Mutational analysis of a nanobody against an Alicyclobacillus cupredoxin domain-containing protein

The target was a cupredoxin domain-containing protein from Alicyclobacillus.

Target sequence: MHRKPPFLKIAQVFIPPLISLMLWGCMSMVSLRMDSGHVASLQIPPVWAQTNVRIVLRDGGIQPVQIETAAGEAVHLTVVNEGLQVHNLVIPDFYVFLPNLSAGEQTTASFTPSRAGRFPYYSDKAVNGRRQPEPGMQGTLIVR

Starting nanobody, numbered sequentially along the chain: EVQLVESGGGLVQAGGSLRLSCVASGINARLENAAWYRQPPGNERDWVATIYGGNINYADSVKGRFTVSRDNAKNTLYLQMNSLEPEDTATYYCWDYYEDIWGQGTLVTVSS

Predicted complex (target, then binder):
């Protein structure tokens, strides 16, 4: 009798949303009125979540204006340009230099901060042969 | 009039190695702050590695397998790719930060 458990296919449906992530105990406080079935969580933060950051660029604005992380912990950025002008993102102290993004474009980057401190991140442009932050488009990376 | 030209792409079996070159030319050609990017077929362009003032940073997916180096006399940036995997299949681009210019790319295909 090589019958599999009758729920073999249910395993598939069973993806009831990992949301009942109570399974994680306290690892994640995912609020879960949602089924998570497919909450394939590229958004699995706890071991990791505070290290996945979405940065939104707008004409004259950047969000968030502050990011907190820890030395030695990988940071995964998703950077999206929701403005109408061309923007980029740089974090010079950790050698992150993203190319220009046209309106609506996005890109990703990752880096691991090597030391604690406060470090600027910003969108910049060439002005008189030098790269300079765009007004209103600067934030602070706080590494503990 | 800065131009970047990548070369060295090709077909290689998984586990193999390949060395890419990016030659810069022009009055303001500099590879002091430059990067390698790659675009897998049908996907977005992904960051691979950056060199800035002698410091080098790598994407996690290539760390330990890829090495960037620069020959200032030849104005050339290199990407040594070892232990290649099918997921490394992409068109590889060189990018200069100060001029914000891209090369035309060189295709790398890693077969399993």
């Amino acid at each position: 009798m090589h019958r599999k458990p009758p729920f073999l296919k249910i395993a598939q449906v069973f993806i009831p949303p990992l949301i009942s992530l109570m399974l994680w105990g306290c690892m994640s406080m995912v609020s879960l009125r949602m089924d998570s079935g497919h909450v394939a969580s590229l958004q699995i933060p706890p071991v990791w979540a505070q290290t996945n950051v979405r940065i939104v660029l707008r004409d004259g604005g950047i969000q968030p204006v502050q990011i907190e992380t820890a030395a030695g912990e990988a940071v995964h950025l998703t950077v999206v340009n929701e403005g109408l002008q061309v923007h980029n993102l740089v974090i010079p102290d950790f050698y992150v230099f993203l190319p220009n993004l046209s309106a609506g474009e996005q890109t990703t980057a990752s880096f691991t901060p090597s030391r604690a401190g406060r470090f600027p991140y910003y969108s910049d442009k060439a002005v008189n042969g030098r790269r300079q932050p765009e007004p209103g488009m600067q934030g602070t990376l706080i590494v503990r | 009039e800065v131009q970047l030209v990548e070369s060295g792409g090709g077909l290689v079996q998984a586990g193999g190695s390949l060395r890419l070159s990016c030659v810069a030319s022009g009055i303001n050609a500099r590879l002091e702050n430059a990067a390698w990017y790659r675009q897998p077929p049908g996907n977005e362009r992904d960051w691979v590695a950056t060199i800035y003032g002698g410091n080098i940073n790598y994407a996690d997916s290539v760390k330990g397998r890829f090495t960037v180096s620069r020959d200032n006399a030849k104005n050339t940036l290199y990407l040594q790719m070892n232990s290649l995997e099918p997921e490394d299949t992409a068109t590889y681009y060189c990018w200069d930060y100060y001029e914000d210019i891209w090369g035309q790319g060189t295709l790398v295909t890693v077969s399993s």

All structures and binding effects reported here were predicted by computation, and none was measured.

Trial 1 introduced E99R into the nanobody's CDR3, and the predicted effect was negative. The mutation reversed a charge, but neither the starting design nor the variant could be placed reliably on the target, so no contact explained the decline. The starting design remained the parent.

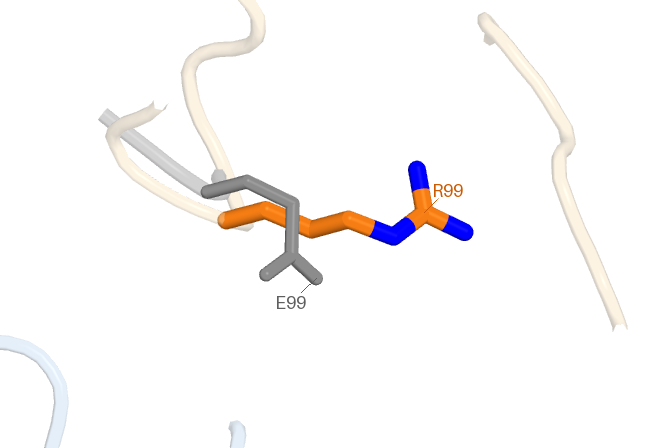
E99R, with no target residue near enough to draw; close-ups show old side chains in gray, new ones in orange and target residues in blue. In every panel, a dashed line is a polar contact in that particular model; the text goes by what most predictions agree on, which may be fewer bonds.

In trial 2, Y97L in CDR3 had a negative predicted effect. Leucine removed an aromatic ring and a hydroxyl, but the binding mode stayed uncertain and the mutation was dropped.

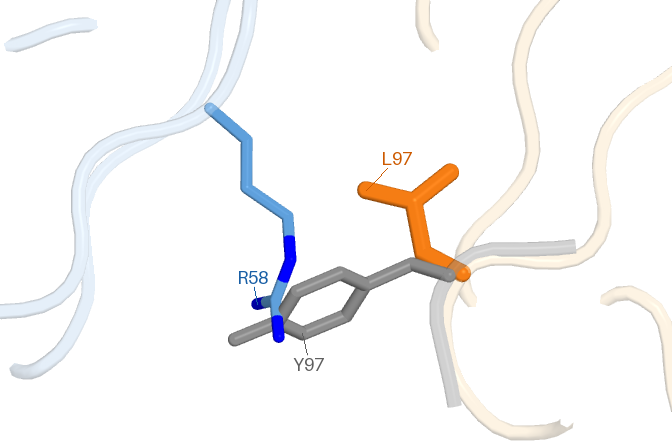
Y97L with target Arg58.

Trial 3 combined N57R in CDR2 with W95Y and Y98F in CDR3, for a negative predicted effect. The variant gained a charge and kept both CDR3 positions aromatic. Without a dependable pose, the loss could not be assigned to any one mutation.

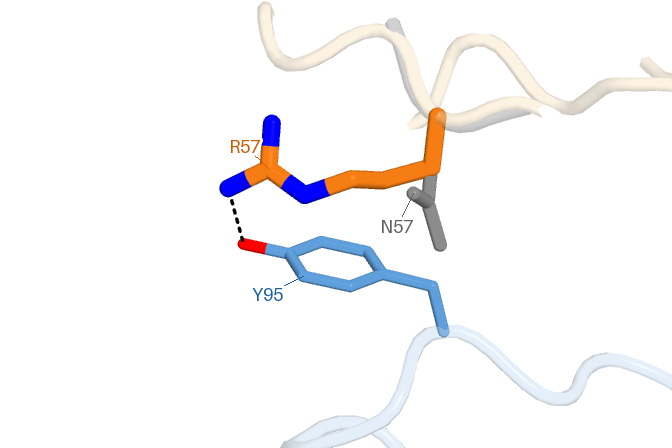
N57R with target Tyr95.

The CDR2 pair T50L and N55H, in trial 4, had an essentially neutral predicted effect. Contacts could nevertheless be identified: binder Leu50 lay against target Leu98, and binder His55 against target Tyr95, both on target strands. These plausible leucine–leucine and ring–ring pairings brought no net gain, and the parent was retained.

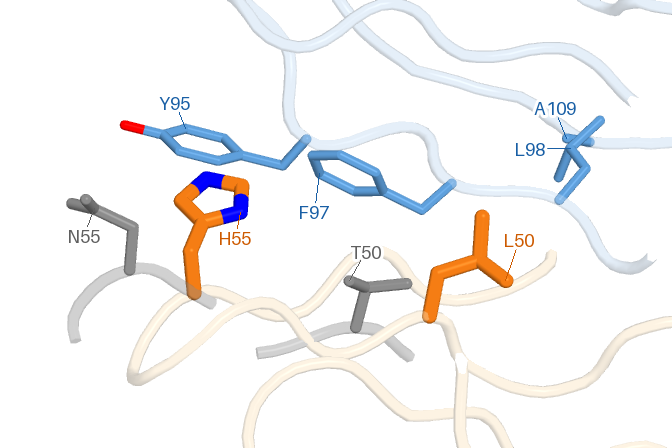
T50L and N55H with target Tyr95, Phe97, Leu98 and Ala109.

For trial 5, which joined N33F in CDR1, A59S in CDR2 and Y97L in CDR3, the predicted effect was negative. No clear interface emerged. Y97L had already been unfavorable alone, so little could be concluded about its partners.

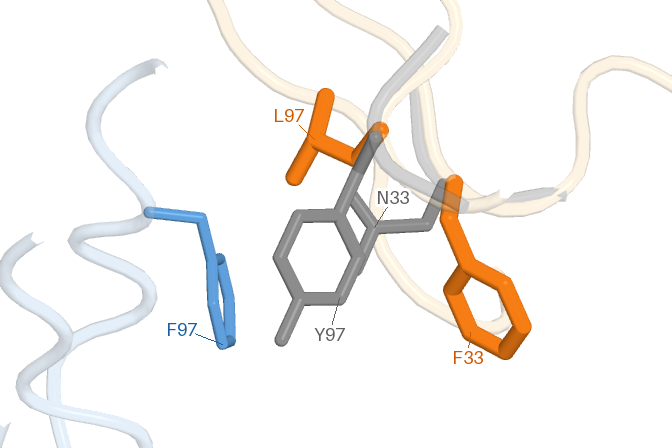
Y97L and N33F with target Phe97.

Trial 6 made Y52L and N55I in CDR2 and D100N in CDR3, with a negative predicted effect. Two aliphatic side chains and the removal of an acidic charge left the nanobody's placement unresolved.

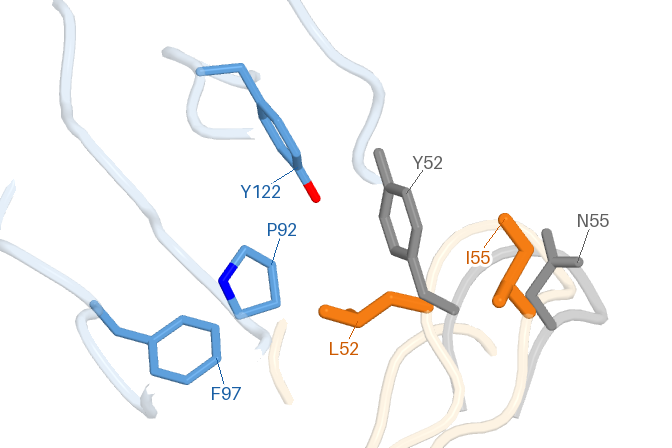
Y52L and N55I with target Pro92, Phe97 and Tyr122.

N33E, T50W and Y97E, one in each CDR, gave a negative predicted effect in trial 7. The variant gained two carboxylates and a bulky indole, but offered no trustworthy contacts by which to separate their contributions.

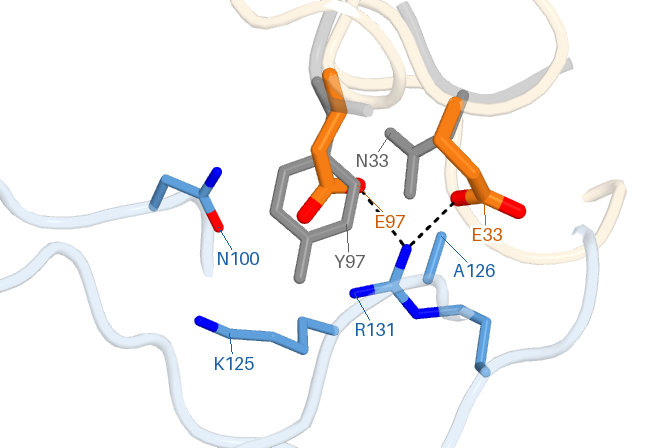
Y97E and N33E with target Asn100, Lys125, Ala126 and Arg131.

In trial 8, the predicted effect of N33R and T50E was negative. Opposite charges replaced two small, neutral side chains in CDR1 and CDR2, and the pose remained undefined.

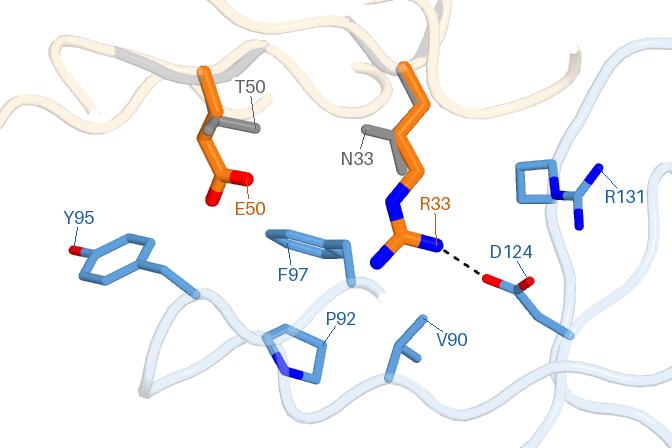
N33R and T50E with target Val90, Pro92, Tyr95, Phe97, Asp124 and Arg131.

Trial 9 tested N55L alone, and its predicted effect was negative. Added hydrophobicity at this CDR2 position was not enough to establish an interface, and the starting design was still the parent.

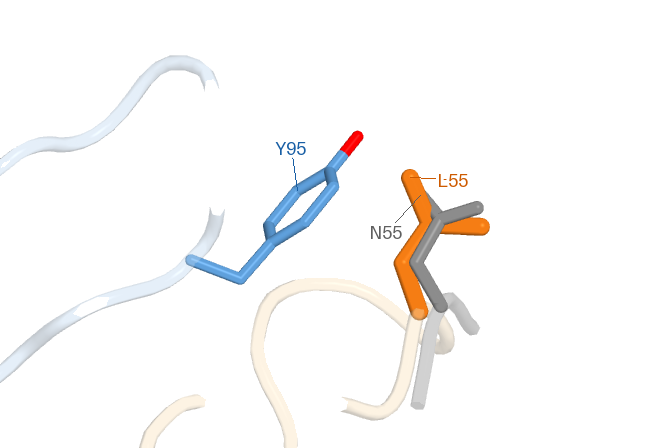
N55L with target Tyr95.

Trial 10 paired T50L with Y52K in CDR2, and the predicted effect was positive. Where the parent had no settled pose, binder Leu50 now packed against target Val96 and Leu98, and binder Lys52 against target Tyr95 and Phe97. Leucine suited this nonpolar stretch, while lysine's long hydrocarbon stem could lie along aromatic rings with its charged tip exposed. The trial did not separate the two contributions. Both mutations were carried forward in a new parent.

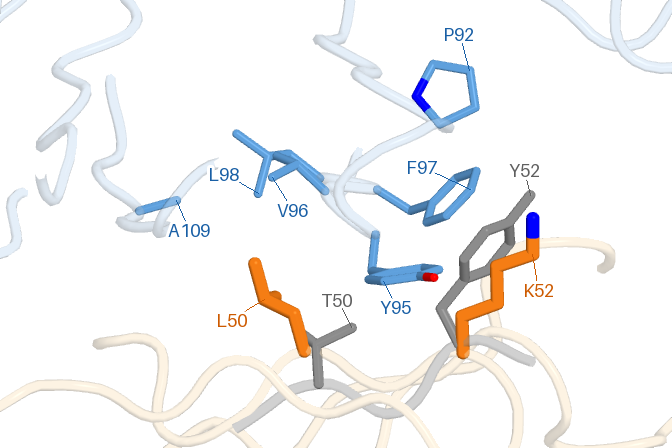
Y52K and T50L with target Pro92, Tyr95, Val96, Phe97, Leu98 and Ala109.

In trial 11, L50S had a strongly negative predicted effect. Binder Leu50 had rested on target Val96 and Leu98, and with serine there the nanobody no longer docked reliably. A small polar side chain probably could not cover this hydrophobic surface, which marked Leu50 as a likely anchor. Leucine was kept.

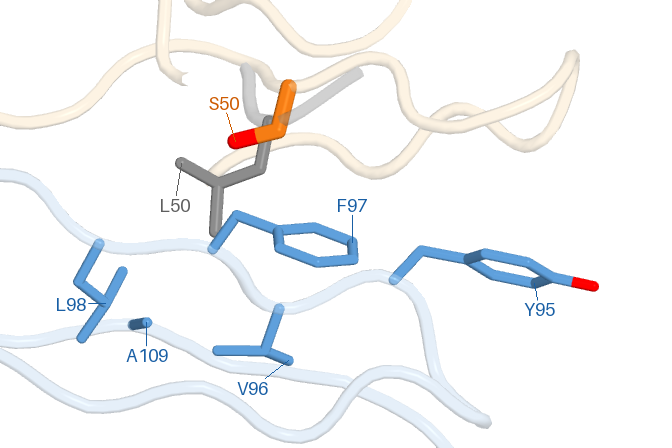
L50S with target Tyr95, Val96, Phe97, Leu98 and Ala109.

N55H, made alone in trial 12, produced a strongly positive predicted effect. Binder Asn55 had only packed against target Tyr95, whereas His55 both packed against it and formed a hydrogen bond to it. The imidazole's combination of a flat ring and polar nitrogens probably suited the tyrosine. Leucine and isoleucine offered neither feature, although they had been tried only in the starting design. The neutral result of trial 4, which lacked Lys52, suggested that the benefit depended on the surrounding CDR2 residues. This variant became the parent.

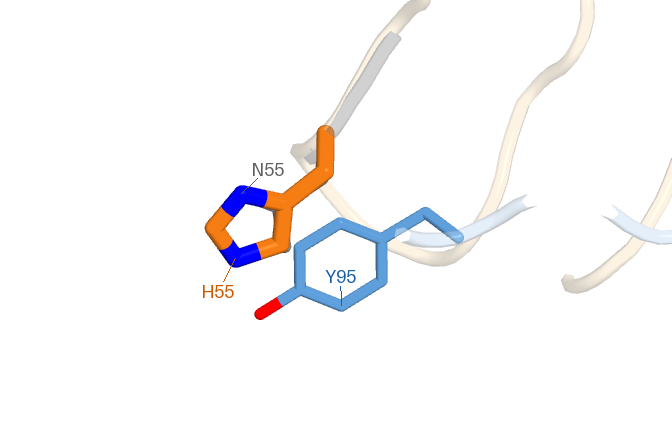
N55H with target Tyr95.

Trial 13 combined N33I in CDR1, G54E in CDR2 and Y98N in CDR3, and the predicted effect was about neutral. Binder Ile33 lay against target Phe97, as Asn33 had, and position 54 made no lasting contact with either side chain. Binder Asn98 gained a backbone hydrogen bond to target Arg131, where Tyr98 had no steady partner. The pose shifted, moving binder Leu50 from target Val96 to Phe97, bringing binder Asp100 against target Asn100, and separating framework Trp47 from target Ala109 and Ser110. The gains and losses apparently canceled, and the parent was unchanged.

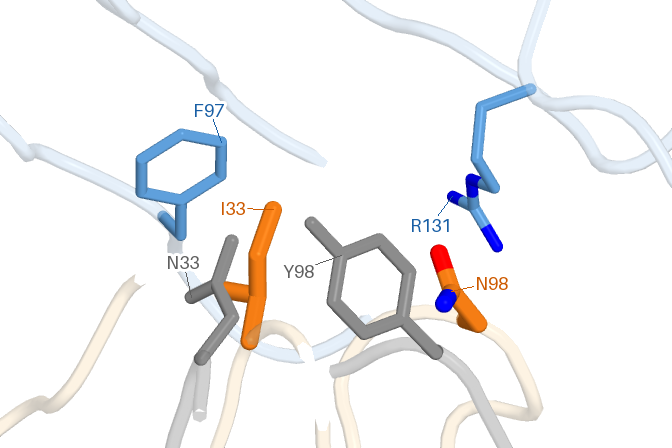
N33I and Y98N with target Phe97 and Arg131.

Trial 14 applied E99R to this parent, with a strongly negative predicted effect. Binder Glu99 had made no persistent target contact, yet the variant lost its defined pose. The contacts did not account for this, and the mutation was discarded.

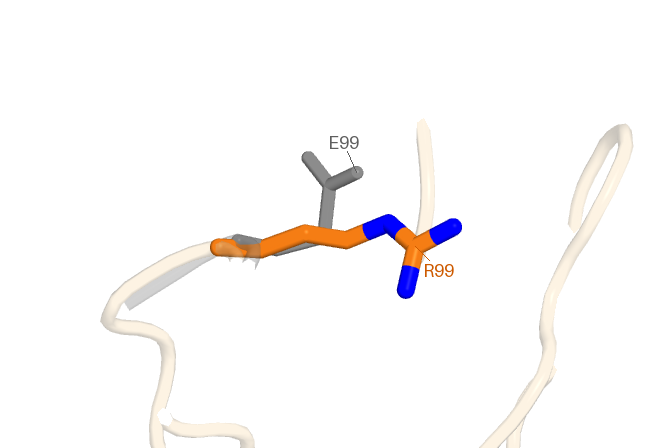
E99R, with no target residue near enough to draw.

The predicted effect of Y97W, in trial 15, was strongly negative. In CDR3, binder Tyr97 had packed against target Phe97 and Arg131 and hydrogen-bonded to target Asp124 and Arg131. With tryptophan, no reliable pose remained. The indole was larger and lacked the hydroxyl, so it probably could not reproduce tyrosine's fit to this partly aromatic, partly charged site. Tyr97 was retained.

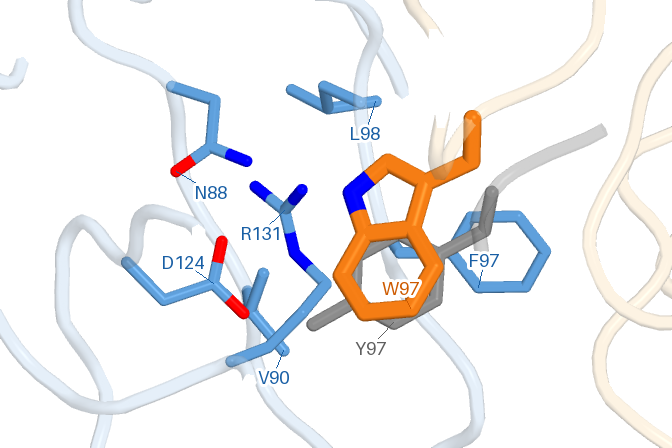
Y97W with target Asn88, Val90, Phe97, Leu98, Asp124 and Arg131.

Trial 16 isolated N33I, whose predicted effect was negative. Like asparagine, isoleucine contacted target Phe97, but the pose shifted. Binder Leu50 exchanged target Val96 for Phe97, and binder Trp47 lost target Ala109 and Ser110. A more hydrophobic partner for Phe97 was apparently insufficient by itself to pay for that rearrangement, and the mutation was not adopted.

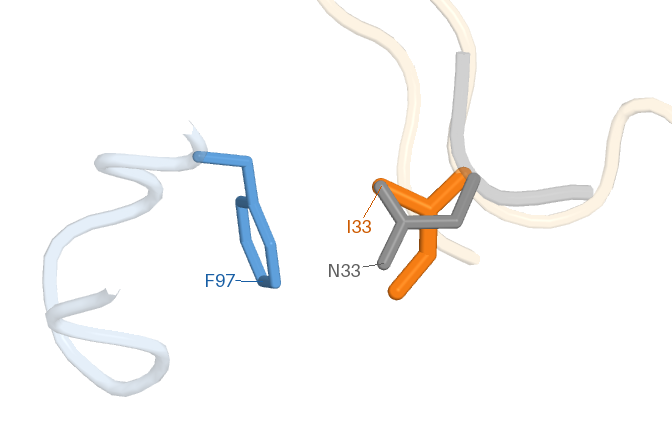
N33I with target Phe97.

In trial 17, N28G in CDR1 with Y98N and E99R in CDR3 had a strongly negative predicted effect. Position 28 lacked a steady contact before and after. Positions 98 and 99, previously disengaged, now grazed target Ala126 and Gly129, with Asn98 also brushing Arg130 and Arg131. In the shifted pose, binder Leu50 reached target Phe97 and binder Tyr97 gained a backbone hydrogen bond to target Arg131. However, binder Asn33 lost target Phe97, and binder Trp47 lost target Ala109 and Ser110. Lost packing or a more flexible CDR1 may have contributed, but neither was isolated. The parent was kept.

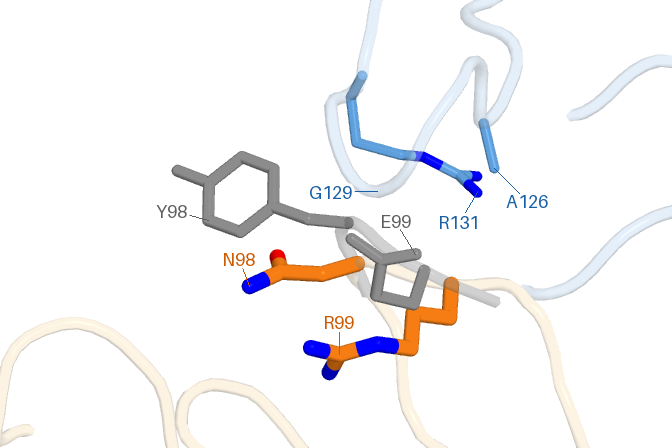
Y98N and E99R with target Ala126, Gly129 and Arg131.

Trial 18 combined N33I, Y98N and E99R, and the predicted effect was positive. Binder Asn98 and Arg99 made the same glancing contacts as in trial 17, and the gains at binder Leu50 and Tyr97 recurred. Binder Trp47 again lost target Ala109 and Ser110, and Leu50 lost target Val96. This time, binder position 33 stayed against target Phe97. Isoleucine may have preserved that packing as CDR3 moved, although this variant also differed from trial 17 in retaining Asn28. Since N33I and E99R had each been unfavorable alone, the gain belonged to the combination, and all three mutations were kept.

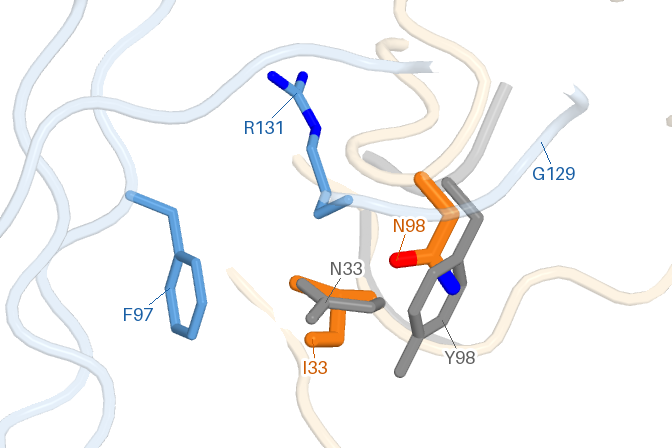
Y98N and N33I with target Phe97, Gly129 and Arg131.

The trial 18 variant was the best design overall. It carried N33I, T50L, Y52K, N55H, Y98N and E99R, had a confidently modelled interface, and showed a strongly positive predicted effect relative to the start.

Final nanobody sequence: EVQLVESGGGLVQAGGSLRLSCVASGINARLEIAAWYRQPPGNERDWVALIKGGHINYADSVKGRFTVSRDNAKNTLYLQMNSLEPEDTATYYCWDYNRDIWGQGTLVTVSS

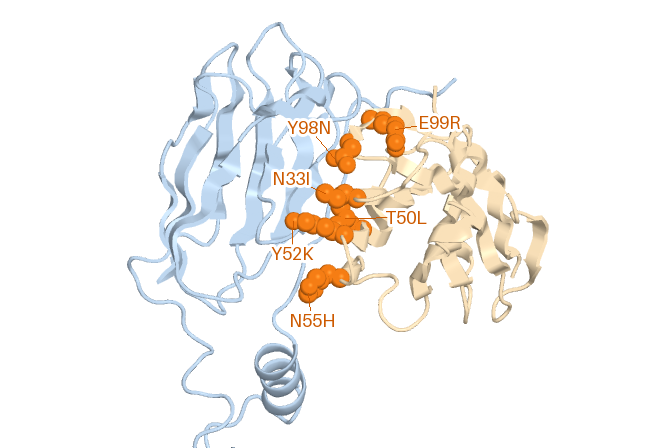
The final complex, with the target in pale blue, the binder in pale orange and the side chains that differ from the start as orange spheres.

Overall, the predictions favored a binder that covered the target's aromatic strand residues Tyr95 and Phe97. Target Phe97 was the center of the final interface, contacted by binder Ile33, Leu50, Lys52, Trp95 and Tyr97. The favored CDR2 had a hydrophobic leucine at 50, a long-stemmed lysine at 52, and a histidine at 55 whose ring lay against target Tyr95. In CDR3, tyrosine at 97 supplied both packing against target Val90, Phe97 and Arg131 and hydrogen bonds to Asp124 and, through the backbone, Arg131. Binder Asp100 added a hydrogen bond to target Asn100. Unmutated residues covered the target's loops, with binder Tyr37, Trp95 and Trp102 on Pro99, and binder Glu44, Tyr37 and Trp47 on Phe7, Leu8 and Ile10, respectively. The predictions disfavored a small polar side chain at binder position 50, every tested replacement of binder Tyr97, and the introduction of Ile33 or Arg99 alone, as those two gave a gain only together and alongside Asn98.